Researcher: The target is a ferredoxin from a Candidatus Woesearchaeota archaeon: MPRYKITYDKEKCIGAMTCVANSPDSWEYDGDRKVNLKGAVFNKETQKYELIIESNDDRFEKDMDAATGCPVDGVIKIERLDD

The starting binder is a nanobody, numbered sequentially along its chain: QVQLVESGGGSVQAGGSLRLSCAASGSLGSMNVIAWFRQAPGKGREGVAVIARRTAYFDAVKGRFTISQDNAKNTLYLQMNSLKPEDTAMYYCAALVLDEGYNYDDSDNNDWYWGQGTQVTVSS

In silico complex, binder last:
Amino acid sequence: MPRYKITYDKEKCIGAMTCVANSPDSWEYDGDRKVNLKGAVFNKETQKYELIIESNDDRFEKDMDAATGCPVDGVIKIERLDD
Amino acid sequence: QVQLVESGGGSVQAGGSLRLSCAASGSLGSMNVIAWFRQAPGKGREGVAVIARRTAYFDAVKGRFTISQDNAKNTLYLQMNSLKPEDTAMYYCAALVLDEGYNYDDSDNNDWYWGQGTQVTVSS
């Protein structure tokens, strides 16, 4: 099963909602102008939200689509952990 | 300074098709994000389809709706096929334009523009 880390820089998010469309299991509207990464923990040192997921290939593909489809560089980053 | 005006809404039977249009006063090609949203009675506004780096569709409409743009006519389209009663909603065109002096540390510089909406009613 894929194991990967999602890093989310909410400060740089512009609210395009493409991540919610591409991966609704991971992303949701925050009730204001942006989105939240479900279950993420805020890292005070990097000032970014982080989530480690172990899931199926379908969810990994959707999470990759959310990361690559974001219109702003550096908002969503995915790092594969299962080497 | 961008104005968006939707048209093409109406009433159709389930299984029918409609094509919505959104005329823009500014250049669609210079906008960072262009999209359709919808709001059914008693529900929150939800996304339908978005053009950004790529086109993204929300699950409820995948395979049935197609978003497209014609920069020569400065118009955004939503082709809606295989309509269901659940698609009944007010449909809004929206665009996001980043200011030239955009600062990632200050998201208040992100301006969304919204149309006034066009009603789609799908009867069973």

Where does it sit?

Modeller: The binder's CDR3 loop meets target Ile14, Gly15, Ala16 and Val72, plus the positively charged Arg33 and Lys34. CDR2 covers target Thr18, Val20 and Ala21 and reaches Asp65, Thr68, Cys70, Pro71 and Asp73. CDR1 touches target Ala16 and Pro71. Every structure and binding effect here is computed, not measured.

Researcher: The first trial is Asp105Gly/Asn110Ala/Asp111Glu, in CDR3. Only Asn110 has a steady contact, against target Ile14. Does recognition improve?

Modeller: Yes, predicted recognition improves, making this the best design so far. Ala110 still meets target Ile14, Gly105 grazes target Glu11 and Lys12, and Glu111 makes no lasting contact. Alanine may suit that hydrophobic neighbour better than an amide, though no replacement is isolated.

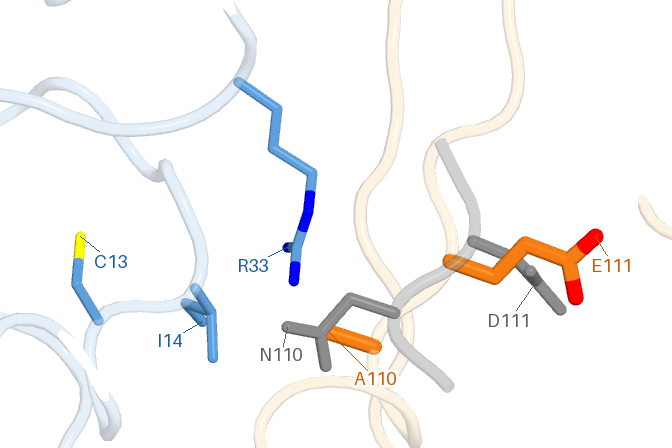
Asn110Ala/Asp111Glu near target Cys13, Ile14 and Arg33, with old side chains gray, new ones orange and target residues blue. The close-ups each come from a single predicted structure, whose polar contacts are dashed; the text counts only contacts that most of the models share.

Researcher: Building on that, take Tyr57Ile/Phe58Met/Ser107Asp. In CDR2, Tyr57 grazes target Ala21 and Phe58 covers target Val20 and Ala21; CDR3's Ser107 hydrogen-bonds to target Arg33 and Lys34. Weaker or stronger?

Modeller: Much weaker in the prediction, with no reliable binding mode. Losing the phenylalanine ring may cost hydrophobic contact, but the cause is unresolved.

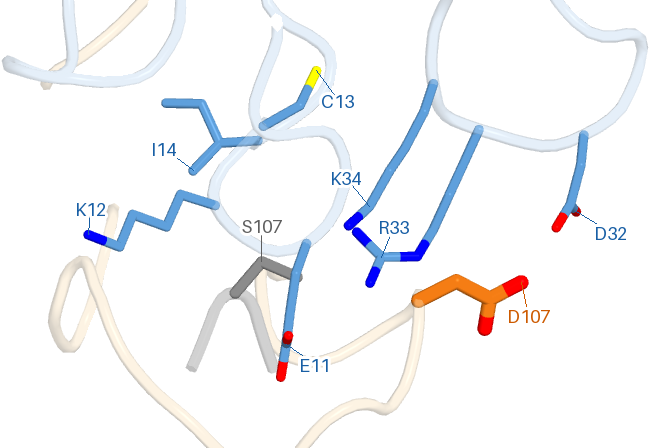
Ser107Asp, overlaid on the earlier pose, near target Ile14, Arg33 and Lys34.

Researcher: Would you keep or drop Phe58Tyr/Tyr102Trp/Ala110Tyr? Phe58 covers target Val20 and Ala21, while CDR3's Tyr102 and Ala110 touch target Ile14.

Modeller: Drop it; predicted binding suffers greatly. Tyr58 adds a hydrogen bond to target Met17's backbone and Trp102 reaches target Val72, but the binder loses its Ser107 bond to target Lys34 and its Asp108 salt bridge to target Arg33. Larger rings may displace CDR3.

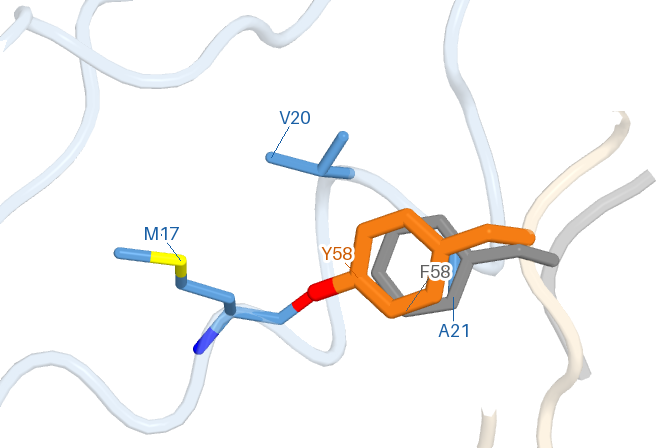
Phe58Tyr beside target Met17, Val20 and Ala21.

Researcher: In CDR2, Val50 touches target Thr18, Arg54 bonds to target Asp65 and Thr68, and Ala56 grazes target Thr18, Ala21 and Asn22. Is Val50Thr/Arg54Asn/Ala56Met a good or bad idea?

Modeller: Bad; modelled binding drops sharply, and no dependable pose emerges. Short, neutral asparagine cannot reproduce arginine's salt bridge to target Asp65, which may contribute.

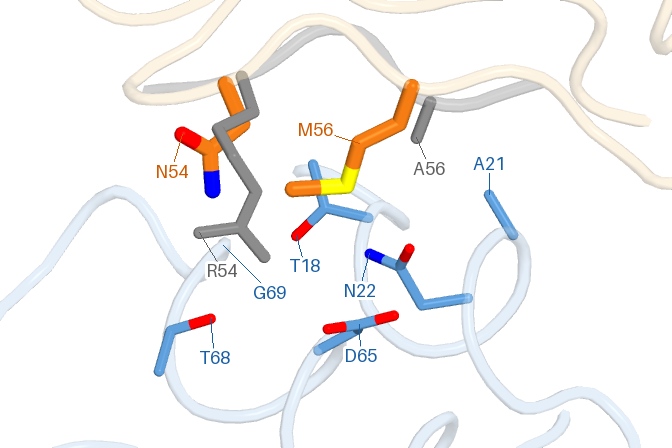
Ala56Met/Arg54Asn near target Thr18, Asn22, Asp65 and Thr68.

Researcher: Does Tyr57Arg/Leu96Arg/Ser107Asp improve recognition? Tyr57 skims target Ala21, CDR3's Leu96 rests on target Ile14 and Ala16, and Ser107 bonds to target Arg33 and Lys34.

Modeller: No, predicted recognition is far worse, without a credible pose. Arg96 would put charge against a hydrophobic patch, although the recurring Asp107 is also suspect.

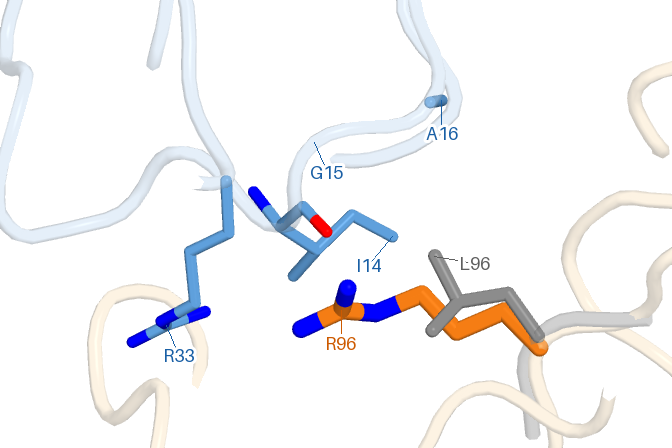
Leu96Arg, overlaid on the earlier pose, near target Ile14, Ala16 and Arg33.

Researcher: Does Tyr57Ser/Leu96Thr/Ala110Ser weaken or strengthen binding? Tyr57 skims target Ala21; Leu96 and Ala110 share target Ile14, with Leu96 also on target Ala16.

Modeller: It greatly weakens computed binding. Ser110 keeps its contact, but Thr96 only brushes target Ile14, and binder Tyr102 loses it. Small polar side chains probably cover this patch poorly, despite contacts gained elsewhere.

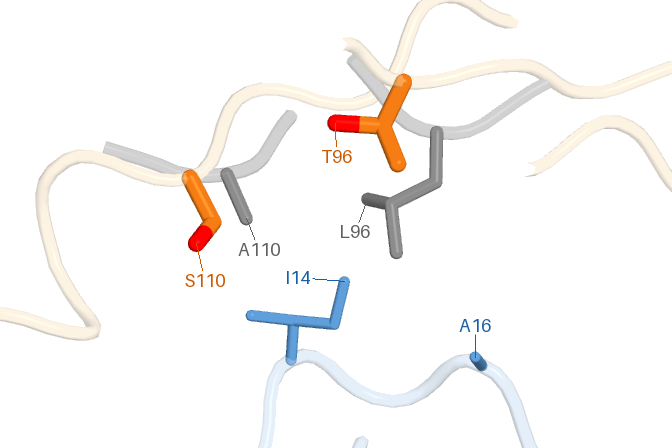
Leu96Thr/Ala110Ser beside target Ile14 and Ala16.

Researcher: Keep or drop Thr55Pro/Glu100Asp/Gly101Asp? Thr55 lies in CDR2 and the others in CDR3, none in steady contact with the target.

Modeller: Keep it; predicted binding improves, and this becomes the best design so far. The new residues stay out of contact, but binder Ala56 now rests on target Thr18, and framework Lys62 hydrogen-bonds to target Ala21's backbone. The effect may come through loop shape, since proline restricts a backbone and glycine loosens one.

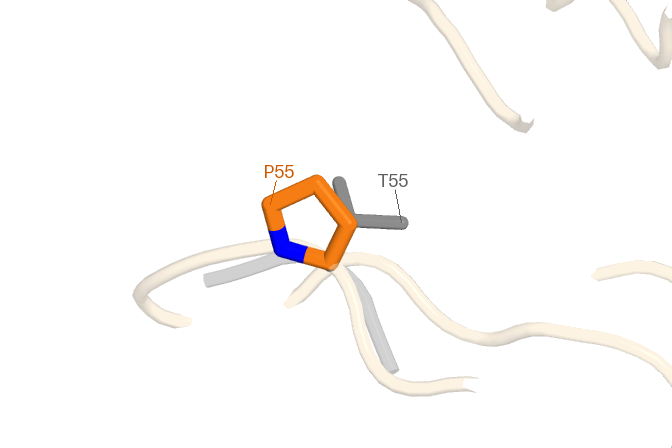
Thr55Pro, with no target residue close enough to draw.

Researcher: From that design, is Val33Ile/Arg54Gly/Asp59Thr a good or bad idea? CDR1's Val33 touches target Ala16 and Pro71, Arg54 holds target Asp65 and Thr68, and CDR2's Asp59 grazes target Pro24.

Modeller: Bad; expected affinity falls steeply. Ile33 and Thr59 retain the old contacts, but Gly54 makes none, and binder Lys62 loses its bond. The missing arginine is the likeliest cause.

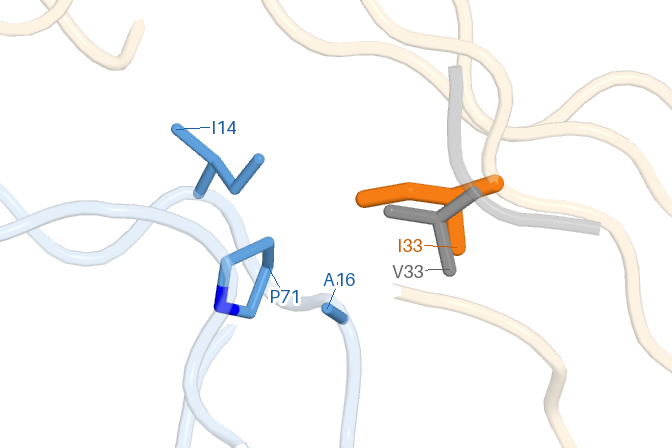
Val33Ile near target Ile14, Ala16 and Pro71.

Researcher: Does Val33Ala/Tyr102Phe/Ala110Val improve recognition? Val33 meets target Ala16 and Pro71, Tyr102 now has no steady contact, and Ala110 meets target Ile14.

Modeller: No; predicted recognition is essentially unaffected, so nothing carries forward. Ala33 only brushes target Ala16 and Phe102 stays clear, while Val110 and binder Asn32 touch target Ile14. Positions 33 and 110 seem to allow some variation in size.

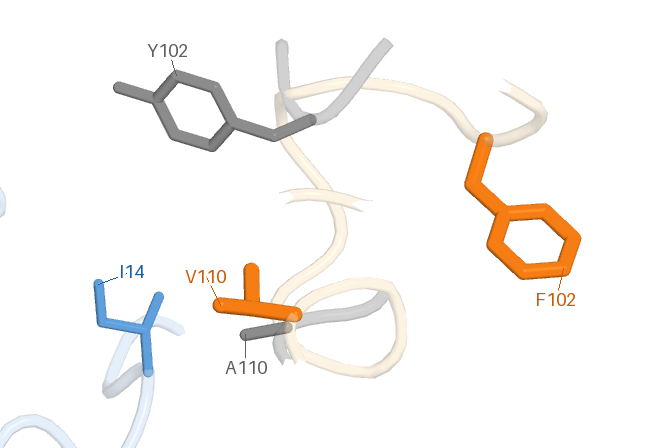
Ala110Val/Tyr102Phe with target Ile14.

Researcher: Consider Ala52Lys/Leu96Ile/Ser107Thr. CDR2's Ala52 sits against target Pro71, and Leu96 against target Ile14 and Ala16. Ser107 now touches target Ile14 and bonds to target Lys34 and the backbones of Glu11 and Cys13. Weaker or stronger?

Modeller: Far weaker as modelled, with no trustworthy placement. Long, charged lysine may not fit where alanine does, though the subtler replacements could matter too.

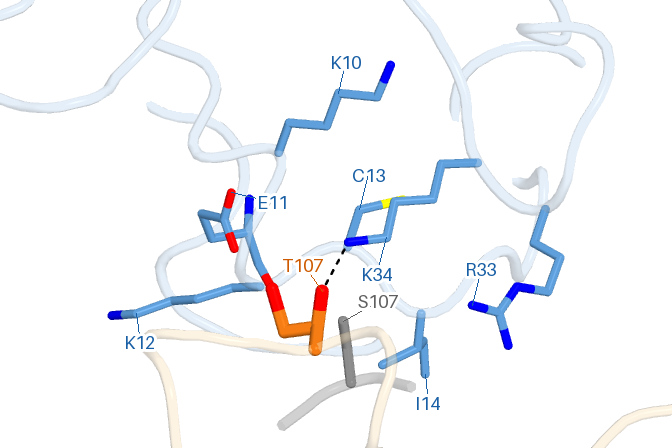
Ser107Thr near target Glu11, Cys13, Ile14 and Lys34.

Researcher: Keep or drop Leu98Met/Ser107Val/Ala110Ile? All three CDR3 residues touch target Ile14, and Ser107 also has its hydrogen bonds.

Modeller: Either way; predicted binding hardly shifts, and the best design so far stands. Met98 only skims target Ile14, Ile110 stays against it, and Val107 trades hydrogen bonds for packing against target Lys12 and Ile14. Those bonds appear replaceable, at least in this combination.

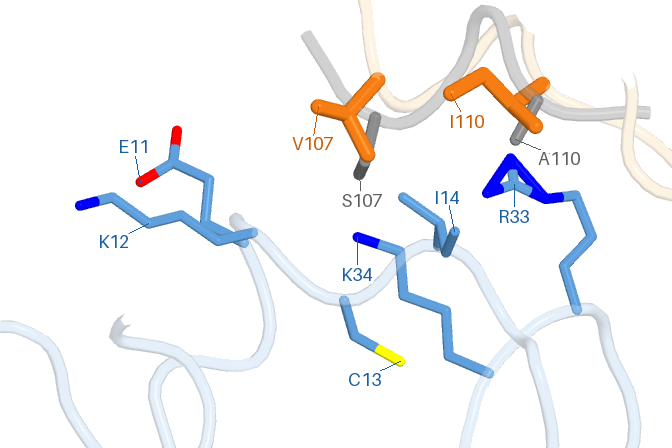
Ser107Val/Ala110Ile near target Lys12, Ile14 and Lys34.

Researcher: Is Ala56Glu/Tyr57Phe/Ser107Leu a good or bad idea? Ala56 touches target Thr18, Tyr57 grazes target Ala21, and Ser107 bonds to target Glu11, Cys13 and Lys34.

Modeller: Bad; computed binding drops. Glu56 adds a hydrogen bond to target Asn22, Leu107 leans on target Lys12 and Ile14, and binder Asp108 gains bonds to target Arg33 and Lys34. Binder Arg54, however, stops packing against target Thr68. These mixed changes don't clearly explain the decline.

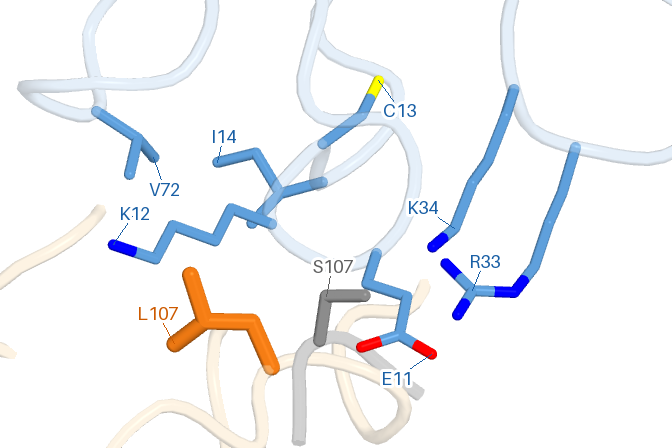
Ser107Leu near target Lys12, Ile14 and Lys34.

Researcher: Does Leu96Asp/Leu98Tyr/Trp112Ile improve recognition? Both leucines touch target Ile14. CDR3's Trp112 shares target Ala16 with Leu96 and hydrogen-bonds to target Gly15's backbone.

Modeller: No, predicted recognition worsens greatly. Tyr98 holds its contact, but Asp96 scarcely reaches target Ile14 and Ile112 loses touch. The binder's Ala110 contact and Asp108 salt bridge also disappear. Adding charge and removing the broad indole probably undermine the hydrophobic cluster.

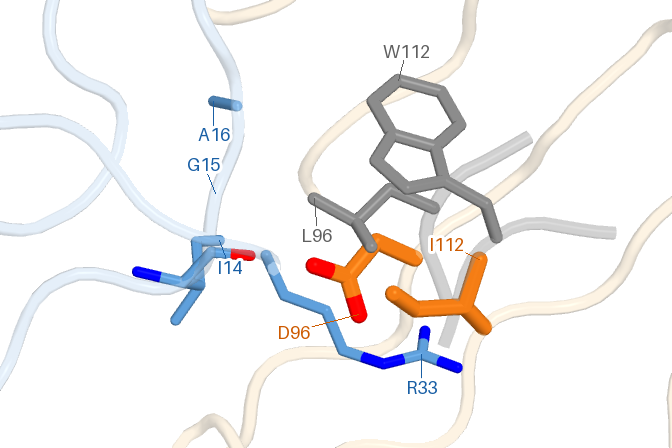
Leu96Asp/Trp112Ile near target Ile14, Gly15, Ala16 and Arg33.

Researcher: Does Val33Phe/Val50Trp/Asp59Asn weaken or strengthen binding? Val33 meets target Ala16 and Pro71, Val50 meets target Thr18, and Asp59 skims target Pro24.

Modeller: It weakens predicted binding severely, leaving no convincing pose. Two large rings replacing valines plausibly hold the surfaces apart.

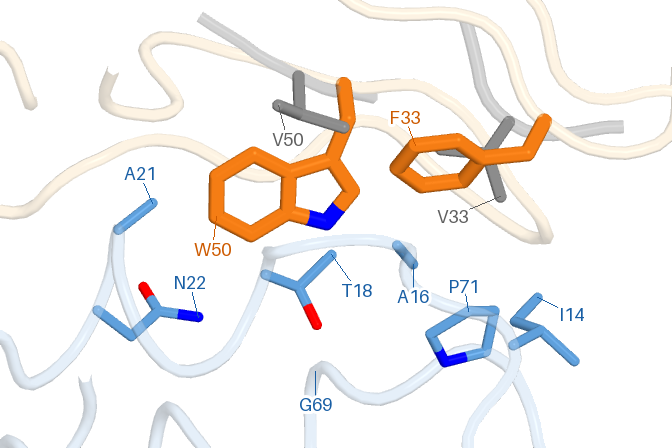
Val50Trp/Val33Phe near target Ala16, Thr18 and Pro71.

Researcher: Keep or drop Arg54Met/Ala56Glu/Leu98Val? Arg54 holds target Asp65 and Thr68, Ala56 touches target Thr18, and Leu98 touches target Ile14.

Modeller: Drop it; modelled binding suffers. Glu56 again bonds to target Asn22, but Met54 makes no lasting contact and Val98 only brushes target Ile14. Binder Val33 and Lys62 lose contacts too. One new hydrogen bond apparently cannot offset these losses.

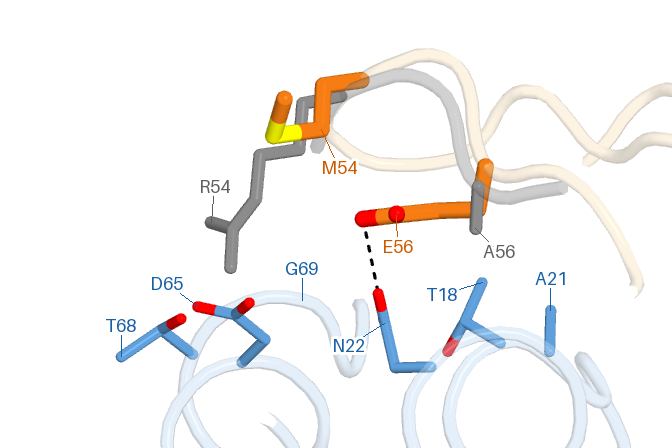
Ala56Glu/Arg54Met near target Thr18, Asn22, Asp65 and Thr68.

Researcher: Is Phe58Gln/Asp59Arg/Asp108Glu a good or bad idea? Phe58 covers target Val20 and Ala21, Asp59 skims target Pro24, and CDR3's Asp108 pairs with target Arg33.

Modeller: Bad; predicted affinity plunges, and the pose is uncertain. Polar glutamine probably suits those nonpolar residues poorly, though the charge reversal or longer acid could contribute.

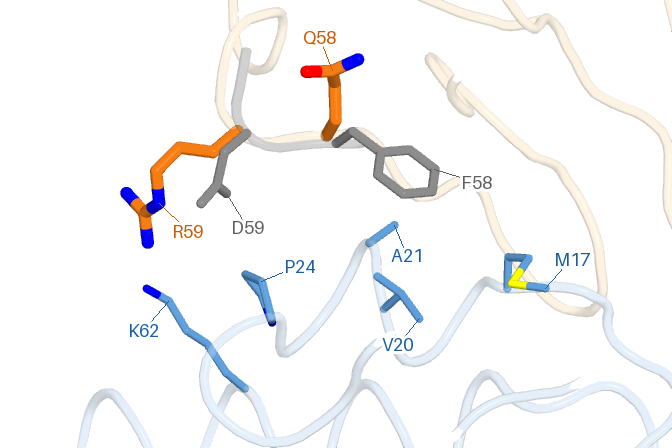
Asp59Arg/Phe58Gln, overlaid on the earlier pose, near target Val20, Ala21 and Pro24.

Researcher: Does Arg53Leu/Leu98His/Ser107Arg improve recognition? CDR2's Arg53 bonds to the backbones of target Cys70 and Pro71 and pairs with target Asp73. Leu98 and Ser107 touch target Ile14, with Ser107 also hydrogen-bonding nearby.

Modeller: No, computed recognition worsens. Leu53 lies against target Gly69, Cys70 and Pro71, His98 loses contact, and Arg107 just rests on target Lys12. Packing at 53 probably cannot replace arginine's polar bonds, but less cover for target Ile14 may also count.

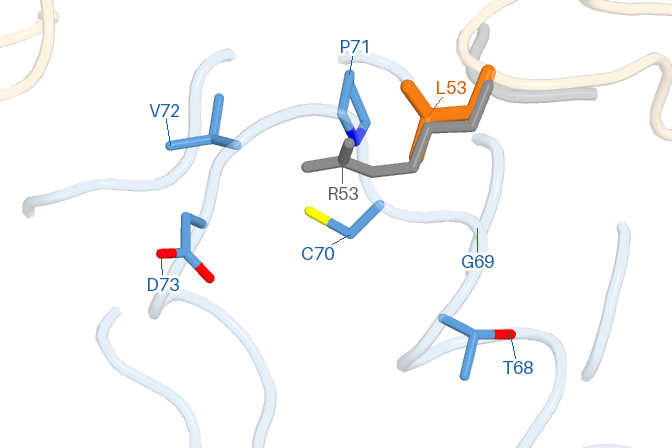
Arg53Leu near target Gly69, Cys70, Pro71 and Asp73.

Researcher: Take Val33Ala/Ile34Met/Asn109Gly. Val33 meets target Ala16 and Pro71; CDR1's Ile34 and CDR3's Asn109 have no steady contact. Weaker or stronger?

Modeller: Neither; predicted binding is about steady, and the best design so far stays. Ala33 only grazes target Ala16, and binder Ser107 loses its bond to target Lys34. Binder Asn32 again reaches target Ile14, perhaps compensating.

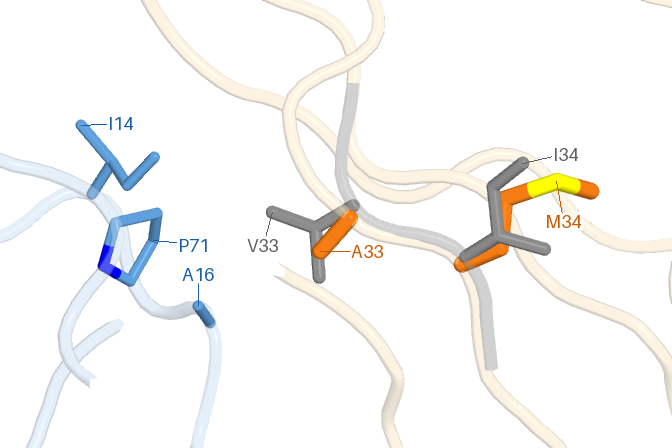
Val33Ala/Ile34Met near target Ile14, Ala16 and Pro71.

Researcher: Keep or drop Arg53Ile/Phe58Met/Asp59Val? Arg53 holds target Cys70, Pro71 and Asp73, Phe58 covers target Val20 and Ala21, and Asp59 skims target Pro24.

Modeller: Drop it; expected binding suffers greatly, with no reliable pose. Removing both a salt bridge and an aromatic contact probably leaves CDR2 too little grip.

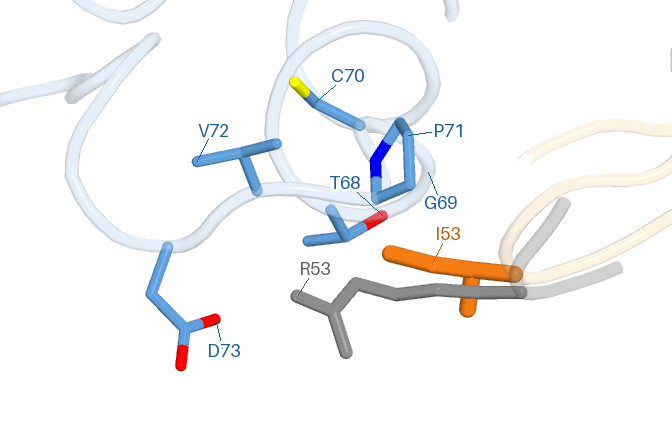
Arg53Ile, overlaid on the earlier pose, near target Cys70, Pro71 and Asp73.

Researcher: Which design is best overall?

Modeller: The one carrying Thr55Pro/Glu100Asp/Gly101Asp/Asp105Gly/Asn110Ala/Asp111Glu. It is predicted to bind far better than the start, with a confidently modelled interface: QVQLVESGGGSVQAGGSLRLSCAASGSLGSMNVIAWFRQAPGKGREGVAVIARRPAYFDAVKGRFTISQDNAKNTLYLQMNSLKPEDTAMYYCAALVLDDDYNYGDSDNAEWYWGQGTQVTVSS

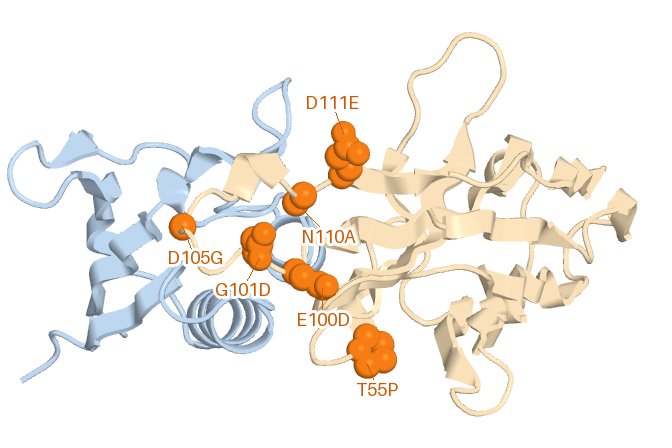
The final complex, target pale blue and binder pale orange, with side chains that differ from the start as orange spheres.

Researcher: What does this target want from a binder?

Modeller: The predictions favor hydrophobic cover for target Ile14 and Ala16, from binder Leu96, Leu98, Trp112 and an alanine, valine or isoleucine at 110. They favor Phe58 over target Val20 and Ala21, and three salt bridges: binder Arg53 to target Asp73, Arg54 to target Asp65, and Asp108 to target Arg33. Small side chains suit binder positions 33, 50, 52 and 56, and serine or valine suits 107. Both gains come mostly from changing residues outside direct contact.

Replacements always come in groups, so individual effects remain inferences. Still, the predictions argue against polar or charged residues at 96, aspartate at 107, bulk at 33, 50 or 52, and giving up Phe58 or either arginine.